Student: The target is acyl-coenzyme A thioesterase 13 from Petrosaviidae, an enzyme that hydrolyses fatty acyl-CoA thioesters. The chain shown may be one domain of it.
Target sequence: MDLDAVKRSLELDPDPSSSSSSSSPAAELPPSFYDAFVLHGLRIDAAEPRRVLCSLSVPPRLANSESYLHSGVIATLADVVGSAVFYSSGFPTSGVSLEISISYLDAAFINEEIEIEAKLLRVGKAVGVTSIEFRKKNTGKIIAQARHSKYLAVSSKL
The binder is a nanobody, a single antibody domain that reaches its target mainly through three loops, CDR1 to CDR3.
Starting nanobody: QVQLVESGGGLVQAGGSLRLSCAASGFSISGHRVAWYRQAPGKEREWVAAIGKSDSDLRYADSVKGRFTISRDNAKNTVYLQMNSLKPEDTAVYYCNVEVVSRRGSSEDYWGQGTQVTVSA

Predicted structure:
């Protein structure tokens, strides 16, 4: 077991030799920083019943070490844009997430324009399901496909 | 097995038209993104046009926009590329491509063998 390798991969101080006198990443961050950090630059191209279409130019702050859009960001966008389709469909709330399942099929490089399309697939008594598809905007090539199931507990007080 | 076969290429004078076909077998072309690419001698393969999962999702490279039209006939399991107002710069081998997502969640790219298009001045 290589504990030091685990620490290097998870800790914000990536290299002791490169961090002398540099600004601290531990500076306090505002509440809601995560939303601002991830969603800045996201544009809504269409919002209609059962469908939301967004676009984003992949910014450097959201890229992984290989300069591709981070897979965790794709998960956050599936969550947020997938939830928005409930509002575009006239629901007063978007419920709570039960499962987000994602297939990662291609990468998107920094400065590539991507589009994110969420569609409401099914709304049952307690569960709603959306699909979210990530594509390169110019070619339409699929980057990722997601399913997002949500618990719509609007009628349950228990 | 998945197979793509292009046809309809040939020699045409500038300003003319050609219609390329991409016949698919081993899977249904309905509900898949299908794209056309081209490669001129000594150049890298470049994307030309794509039709998405929806027949209304049509995309074109800037160099062909307004001149080329992609379409799909699900009954014939075939995708078409109508090429109008052809220019010598359109001379290339044209390939169709489909990305099929496996049940395991991975994608597989399939390519045809290509059809030659030659546009004379």
């Amino acid at each position: 077991m290589d504990l030091d390798a685990v620490k290097r991969s998870l800790e914000l101080d990536p290299d002791p030799s490169s961090s002398s006198s540099s600004s601290s990443p531990a500076a306090e961050l505002p509440p809601s920083f995560y939303d601002a950090f991830v969603l800045h630059g996201l544009r809504i191209d269409a919002a209609e019943p059962r469908r939301v279409l967004c676009s984003l130019s992949v910014p450097p702050r959201l890229a992984n070490s290989e300069s591709y859009l981070h897979s965790g960001v794709i998960a956050t966008l599936a969550d947020v844009v997938g939830s928005a389709v409930f509002y575009s469909s006239g629901f007063p709330t978007s419920g709570v997430s039960l499962e987000i399942s994602i297939s990662y099929l291609d990468a998107a490089f920094i400065n590539e324009e991507i589009e994110i399309e969420a569609k409401l697939l099914r709304v049952g008594k307690a569960v709603g399901v959306t699909s979210i598809e990530f594509r390169k905007k110019n070619t339409g090539k699929i980057i990722a496909q997601a399913r997002h199931s949500k618990y719509l507990a609007v009628s349950s007080k228990l | 097995q998945v197979q793509l076969v292009e046809s309809g290429g040939g020699l045409v004078q500038a300003g003319g038209s050609l219609r390329l076909s991409c016949a698919a077998s081993g899977f249904s072309i309905s509900g898949h993104r299908v794209a056309w690419y081209r490669q001129a001698p000594g150049k890298e393969r470049e994307w030309v046009a794509a039709i998405g999962k929806s027949d209304s999702d049509l995309r074109y490279a800037d160099s062909v926009k307004g001149r080329f039209t992609i379409s799909r006939d699900n009954a014939k399991n075939t995708v078409y590329l109508q090429m109008n107002s052809l220019k010598p710069e359109d001379t290339a081998v044209y390939y169709c491509n489909v990305e099929v997502v496996s049940r395991r969640g991975s994608s597989e790219d399939y390519w045809g063998q290509g059809t030659q298009v030659t546009v004379s001045a």
Which part of the target does it face?

Tutor: It faces a patch made of strands and loops. The strands supply Ser103, Glu115, Glu133, Arg135, Lys136 and Gln145; the loops supply Leu105, Asp106 and the run from Lys137 to Ile142. The patch therefore mixes acidic side chains, basic side chains, exposed backbone and a greasy spot at Leu105. Both chains are numbered straight through from their first residue, so these are not standard antibody numbers. Nothing here has been measured: every structure and every binding outcome is a model's output.

Student: How does the starting nanobody hold on?

Tutor: In the model, Arg33 in CDR1 hydrogen-bonds to the target backbone at Thr139 and Gly140 and lies against Gly140 and Lys141. In CDR2, Lys53 forms a salt bridge with target Glu133. Arg59, also in CDR2, pairs with target Glu115 and hydrogen-bonds to the backbone of Lys137, although target Arg135 is a like charge nearby. Framework Trp47 rests on Thr139, and Val101 in CDR3 covers Leu105. This is our first baseline; a mutant replaces it only if it is predicted to bind better.

Student: Asp109 sits late in CDR3. What does Asp109→Thr do?

Tutor: It is predicted to weaken binding, so the baseline stays. Asp109 has no lasting contact with the target, and the mutant's modelled pose is too uncertain to read. Threonine removes a negative charge, but the contacts do not say why that matters.

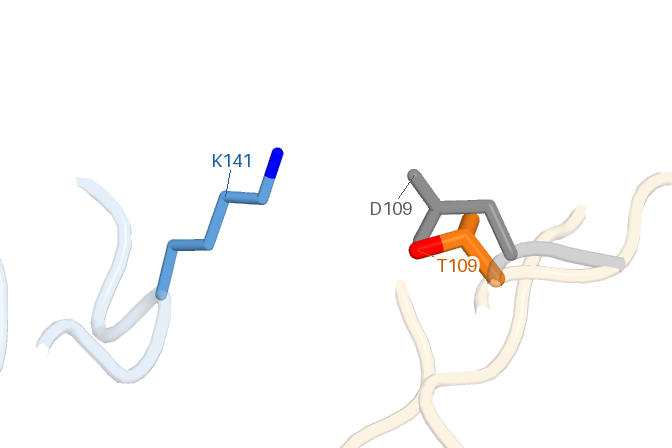
Binder substitution Asp109→Thr laid onto the earlier pose, with the old side chain gray, the new one orange and target Lys141 blue. The close-ups each come from a single predicted structure, whose polar contacts are dashed; the text goes by what most predictions agree on, which may be fewer bonds.

Student: Next is a mutant with four substitutions: Ala50→Met + Lys53→His in CDR2 and Gly105→Gln + Ser106→Tyr in CDR3. How does it fare?

Tutor: Predicted affinity is lower, and the baseline is kept. Before the change, Lys53 pairs with target Glu133, while Ala50, Gly105 and Ser106 make only slight contact around Thr139, Ser103 and Leu105. The mutant's pose is not reliable enough to show what replaces these contacts. Histidine is less dependably charged than lysine, so a weaker pairing with Glu133 may contribute, but four changes came together and none can be singled out.

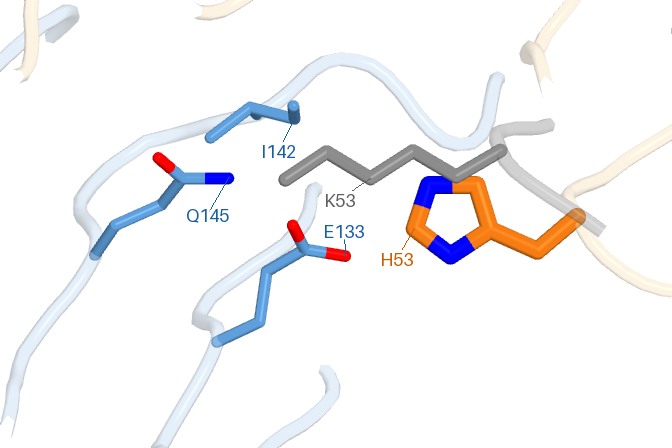
Binder substitution Lys53→His near target Glu133, Ile142 and Gln145.

Student: Glu99 opens CDR3 and lightly contacts target Leu105, Lys141 and Ile142. What about Glu99→Val?

Tutor: The mutant is predicted to bind worse, and the baseline does not change. Valine is uncharged, so it cannot offer Lys141 the negative partner that glutamate can. That is a likely reason rather than an observed one, since the mutant's pose is not trustworthy.

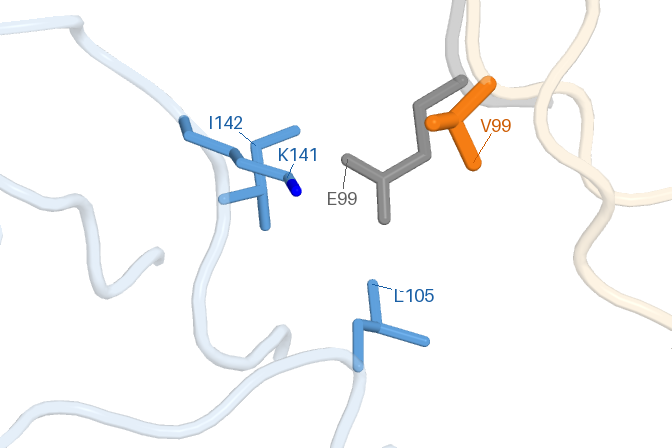
Binder substitution Glu99→Val laid onto the earlier pose, near target Leu105, Lys141 and Ile142.

Student: Val101→Ser + Ser107→Trp changes two CDR3 positions near target Leu105. Does that help?

Tutor: Predicted affinity is about level with the baseline, so the pair is not carried forward. Val101 covers Leu105, and serine there holds no lasting contact. Meanwhile residue 107, which only grazes Leu105 as serine, lies against Leu105 and Gln145 as tryptophan. One greasy contact seems to stand in for the other, though the two effects were not separated.

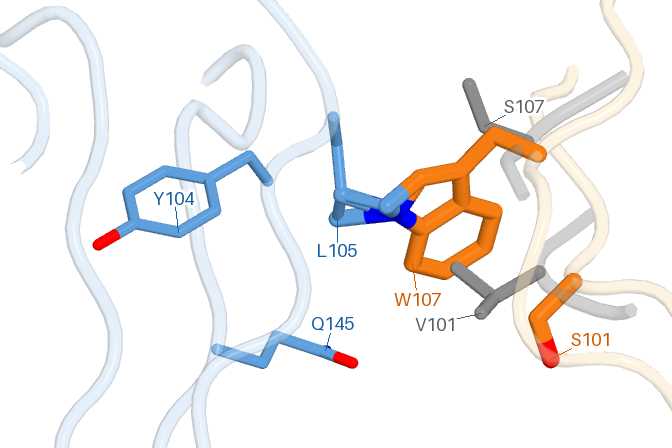
Binder substitutions Val101→Ser and Ser107→Trp near target Tyr104, Leu105 and Gln145.

Student: Now Ser107→Lys alone, at that same CDR3 position.

Tutor: This one is predicted to strengthen binding, and it becomes the new baseline. Where serine only grazed Leu105, lysine lies along it and forms a salt bridge with target Asp106. Glu99 also gains a salt bridge with target Lys141. There are costs: Lys107 sits near the like charge of Lys141, and Lys53 packs less closely on Glu133 while keeping its salt bridge. The new pairing with Asp106 is the likeliest source of the gain.

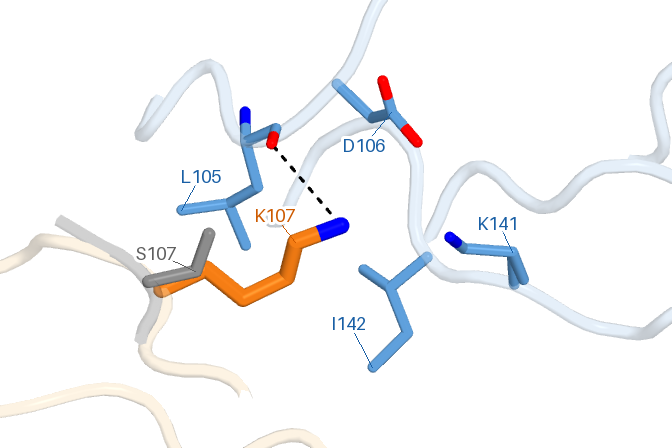
Binder substitution Ser107→Lys near target Leu105, Asp106, Lys141 and Ile142.

Student: Arg104, in the middle of CDR3, has no steady contact with the target. Is Arg104→Ser harmless?

Tutor: No, it is predicted to be highly damaging, and the baseline stands. The contacts do not explain such a large drop: Arg104 touches nothing steadily beforehand, and the mutant has no dependable pose. Arginine could matter to the loop itself, but that is a guess.

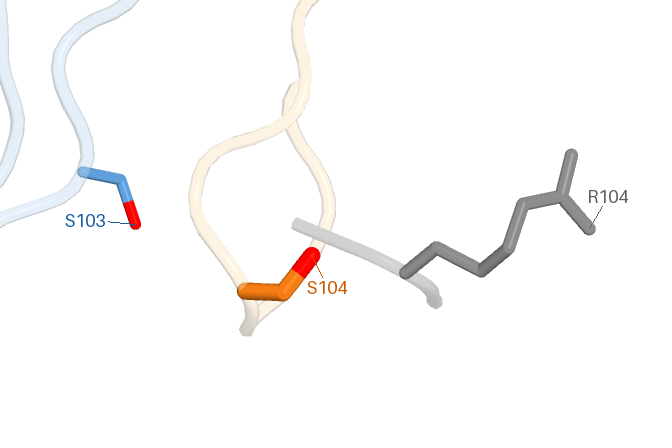
Binder substitution Arg104→Ser laid onto the earlier pose, near target Ser103.

Student: Then a set of four: Lys53→Ser in CDR2, with Ser102→Asp + Ser106→Leu + Lys107→Ala in CDR3. What happens?

Tutor: As a group they are predicted to be tolerated, with affinity about the same, so the baseline is retained. Ser53 swaps the salt bridge with target Glu133 for a hydrogen bond to it. Ala107 still touches Leu105 but gives up the pairing with Asp106, and Glu99 loses its salt bridge with Lys141. Asp102 and Leu106 make no lasting contact. Elsewhere, binder Asp57 pairs with target Arg135, Arg33 reaches Ile142 and Glu99 reaches Leu105. These gains may offset the lost charge pairs.

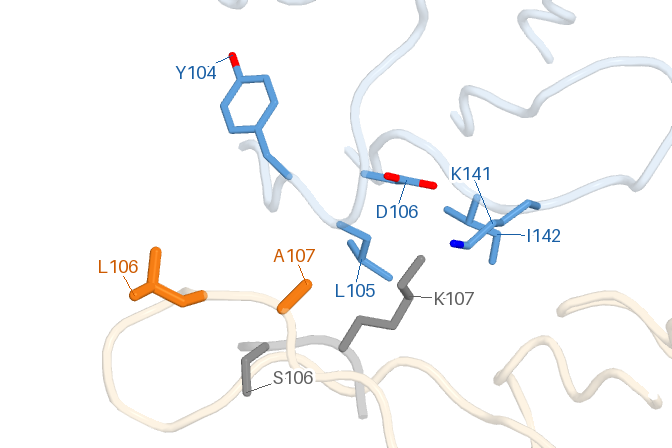
Binder substitutions Lys107→Ala and Ser106→Leu near target Tyr104, Leu105, Asp106, Lys141 and Ile142.

Student: Another four: Gly52→Leu in CDR2, plus Ser102→Thr + Arg103→Glu + Glu108→Asp in CDR3.

Tutor: Predicted affinity is higher, and all four substitutions go into the new baseline. Only residue 52 gains a contact: glycine has no side chain to offer, while leucine rests on target Gly140. The three CDR3 residues touch nothing steadily before or after. Some contacts are lost, as Arg59 no longer packs on Gly140 and Glu99 drops its salt bridge with Lys141, though it still lies against that residue. Leu52's added greasy surface is a plausible contributor, but it was not tested alone.

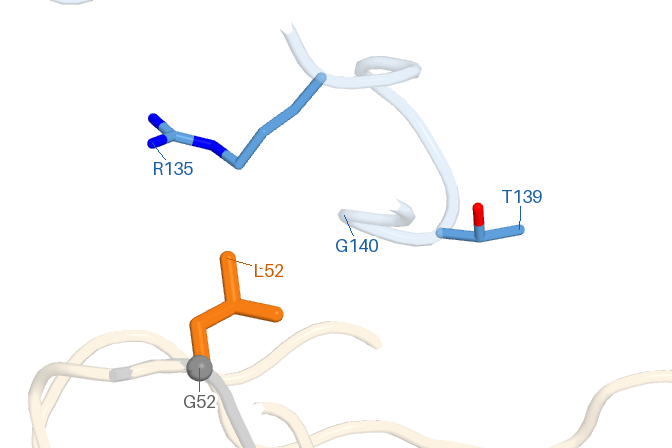
Binder substitution Gly52→Leu near target Arg135, Thr139 and Gly140.

Student: Back to position 99, now with an aromatic ring: Glu99→Tyr.

Tutor: It is predicted to weaken binding severely, so the baseline is unchanged. Tyrosine still lies against target Lys141 and even adds a hydrogen bond to the backbone of Leu105. However, the mutant lacks glutamate's negative charge beside Lys141, and Lys107 loses its salt bridge with Asp106. The lost charge interactions probably outweigh the new hydrogen bond.

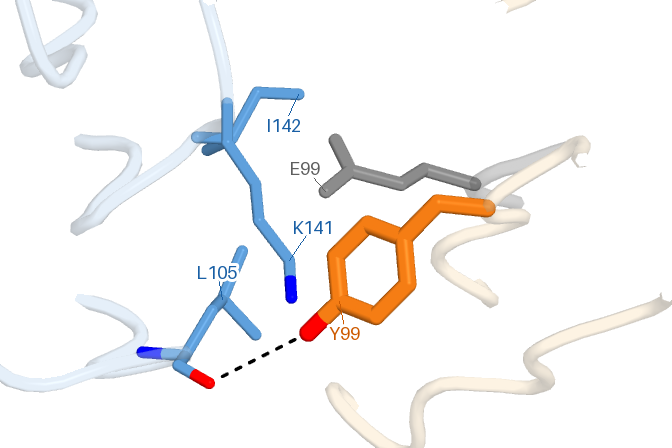
Binder substitution Glu99→Tyr near target Leu105, Lys141 and Ile142.

Student: What about Arg33→Ile + Lys53→Phe + Glu99→Asp + Ser106→Asp, spread over all three loops?

Tutor: The mutant is predicted to bind far more weakly, and the baseline stays. Two basic side chains go at once: Arg33, which bonds to the Thr139 backbone, and Lys53, which pairs with Glu133. Neither isoleucine nor phenylalanine can replace that charge, a probable factor. The model settles on no clear pose, and the share of each substitution is unknown.

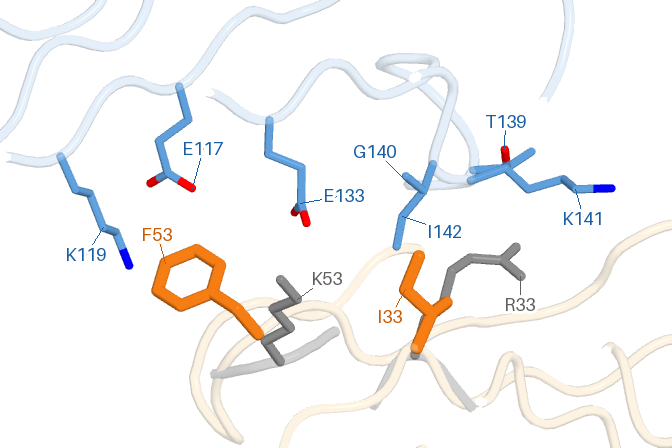
Binder substitutions Arg33→Ile and Lys53→Phe laid onto the earlier pose, near target Glu117, Lys119, Glu133, Thr139, Gly140, Lys141 and Ile142.

Student: And Arg33→Lys + Leu52→Val + Lys53→Phe + Arg59→Phe?

Tutor: This is also predicted to be severely damaging, and it is dropped. Arg33→Lys keeps the charge and Leu52→Val stays greasy, but the two phenylalanines remove the positive partners of target Glu133 and Glu115. That loss is a reasonable suspect, yet the mutant's pose is unclear and the changes were made together.

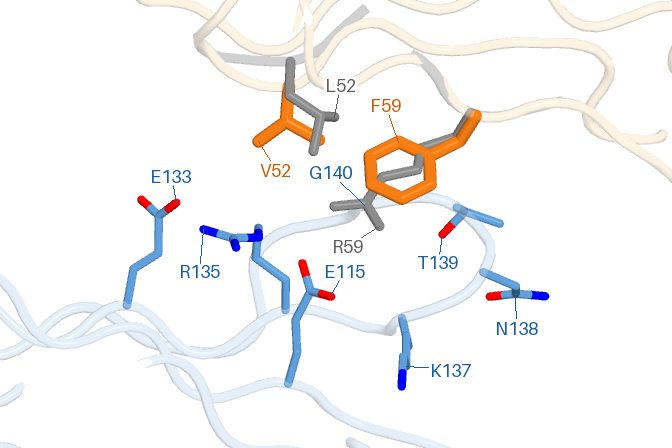
Binder substitutions Arg59→Phe and Leu52→Val laid onto the earlier pose, near target Glu115, Glu133, Arg135, Lys137, Asn138, Thr139 and Gly140.

Student: Can we look at position 59 by itself, with Arg59→Trp?

Tutor: On its own, this substitution is predicted to weaken binding greatly, so Arg59 remains. Arginine pairs with target Glu115, bonds to the Lys137 backbone and touches Thr139. Tryptophan is large and aromatic but carries no positive charge for Glu115, which probably counts heavily against it. Its own contacts cannot be read with confidence.

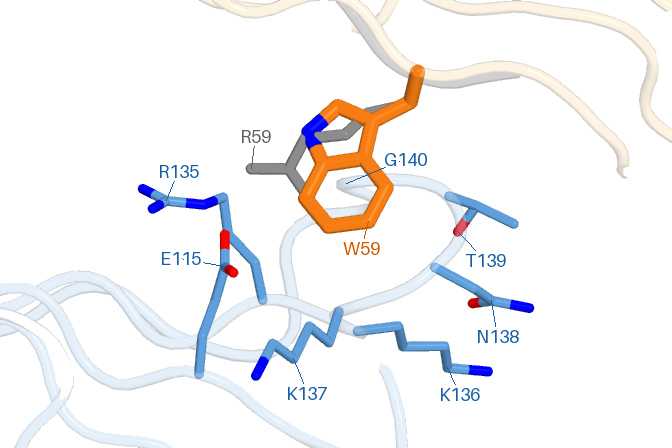
Binder substitution Arg59→Trp laid onto the earlier pose, near target Glu115, Arg135, Lys136, Lys137, Asn138, Thr139 and Gly140.

Student: Arg33→Gly strips a CDR1 side chain down to nothing. How bad is that?

Tutor: It is predicted to be tolerated, with affinity about unchanged, and the baseline is kept. Arg33's bond to the Thr139 backbone and its packing on Gly140 and Lys141 all vanish. In exchange, binder Tyr37 hydrogen-bonds to Lys141, Glu99 regains its salt bridge there, and Lys107 is no longer crowded by that like charge. These shifts may compensate for the loss.

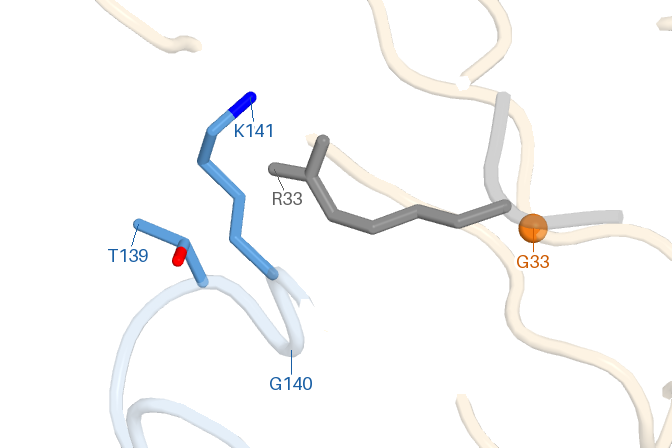
Binder substitution Arg33→Gly near target Thr139, Gly140 and Lys141.

Student: Leu52 rests on target Gly140. Does a larger greasy residue, Leu52→Phe, do more?

Tutor: It is predicted to be strongly damaging, and leucine stays. The contacts do not explain this: phenylalanine touches both Gly140 and Arg135, and Glu99 regains its salt bridge with Lys141. More contact in a model does not guarantee a better prediction.

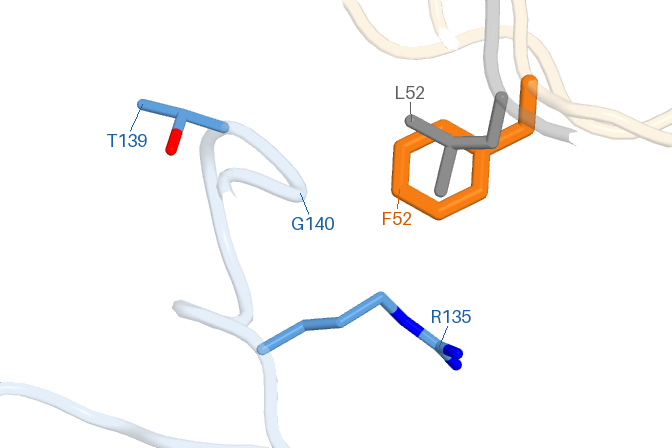
Binder substitution Leu52→Phe near target Arg135, Thr139 and Gly140.

Student: Next, Arg33→Tyr + Arg59→Ser + Val101→Trp + Ser106→His.

Tutor: Predicted affinity is much lower, and the baseline holds. The set removes Arg59's pairing with Glu115, a likely contributor given that Arg59→Trp fared so badly alone. It also replaces Val101, which now lies against Leu105 and Gln145. With no reliable pose, the other three substitutions cannot be judged.

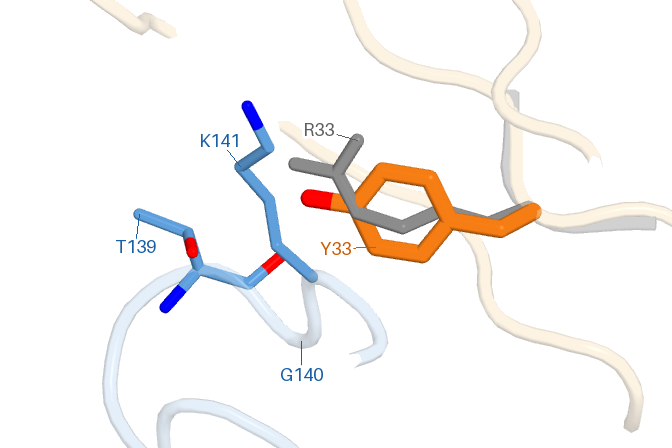
Binder substitution Arg33→Tyr laid onto the earlier pose, near target Thr139, Gly140 and Lys141.

Student: His32→Tyr + Val34→Ser changes two CDR1 residues that have no steady contact with the target. Does anything happen?

Tutor: Yes, the pair is predicted to be advantageous, and both substitutions enter the baseline. The contacts offer no explanation: neither position touches the target steadily before or after, and Glu99 even stops packing on Lys141. An indirect effect within the nanobody is possible, but unproven.

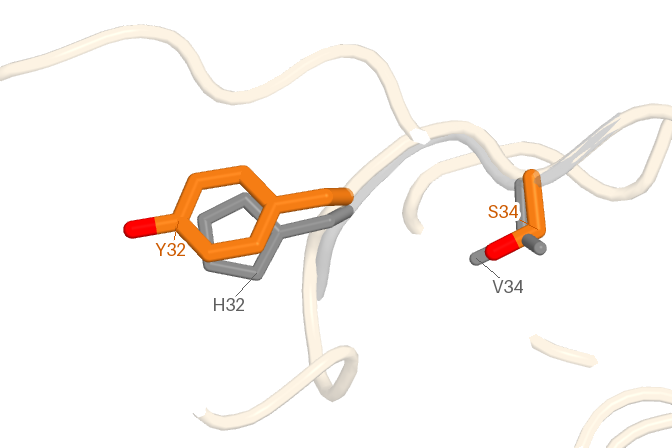
Binder substitutions His32→Tyr and Val34→Ser, with no target residue close enough to be drawn.

Student: That was the last mutant, so which design is the overall best?

Tutor: It is the current baseline, which carries Ser107→Lys, the set of four with Gly52→Leu, and this CDR1 pair. It is predicted to bind far better than the starting nanobody.
Final nanobody: QVQLVESGGGLVQAGGSLRLSCAASGFSISGYRSAWYRQAPGKEREWVAAILKSDSDLRYADSVKGRFTISRDNAKNTVYLQMNSLKPEDTAVYYCNVEVVTERGSKDDYWGQGTQVTVSA

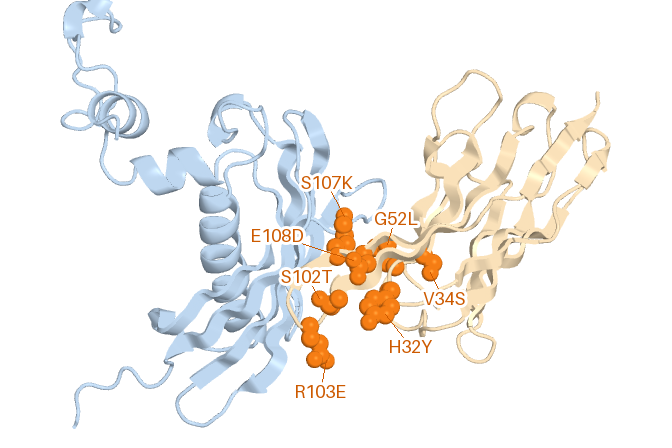
The whole final complex, with the target pale blue, the binder pale orange, and the side chains that differ from the start shown as orange spheres.

Student: So what does this target want from a binder?

Tutor: The predictions favor positive charge opposite its acidic residues. Arg59, facing Glu115 and the Lys137 backbone, is the clearest case: tryptophan alone is very damaging, and both sets that replace Arg59 fail too. Lys107 suits Leu105 and Asp106, and is the best-supported single gain. At 53, facing Glu133, lysine is the safe choice; serine is tolerated within a set, while the sets with histidine or phenylalanine do worse.

Position 99 favors glutamate near Lys141 and Ile142, since valine and tyrosine each lose out alone. Leucine at 52 is favored over phenylalanine against Gly140, though its own gain was never isolated. Val101 offers a modest greasy surface to Leu105, Ile142 and Gln145; serine there is tolerated alongside Trp107, and tryptophan appears only in a failing set. Arg33 makes good contacts, yet glycine does about as well, so it looks useful rather than essential.

What to avoid is trading these charged residues for bulky aromatics, or assuming that residues without contacts are free to change. Arg104 and Asp109 touch nothing steadily, yet replacing either is predicted to hurt.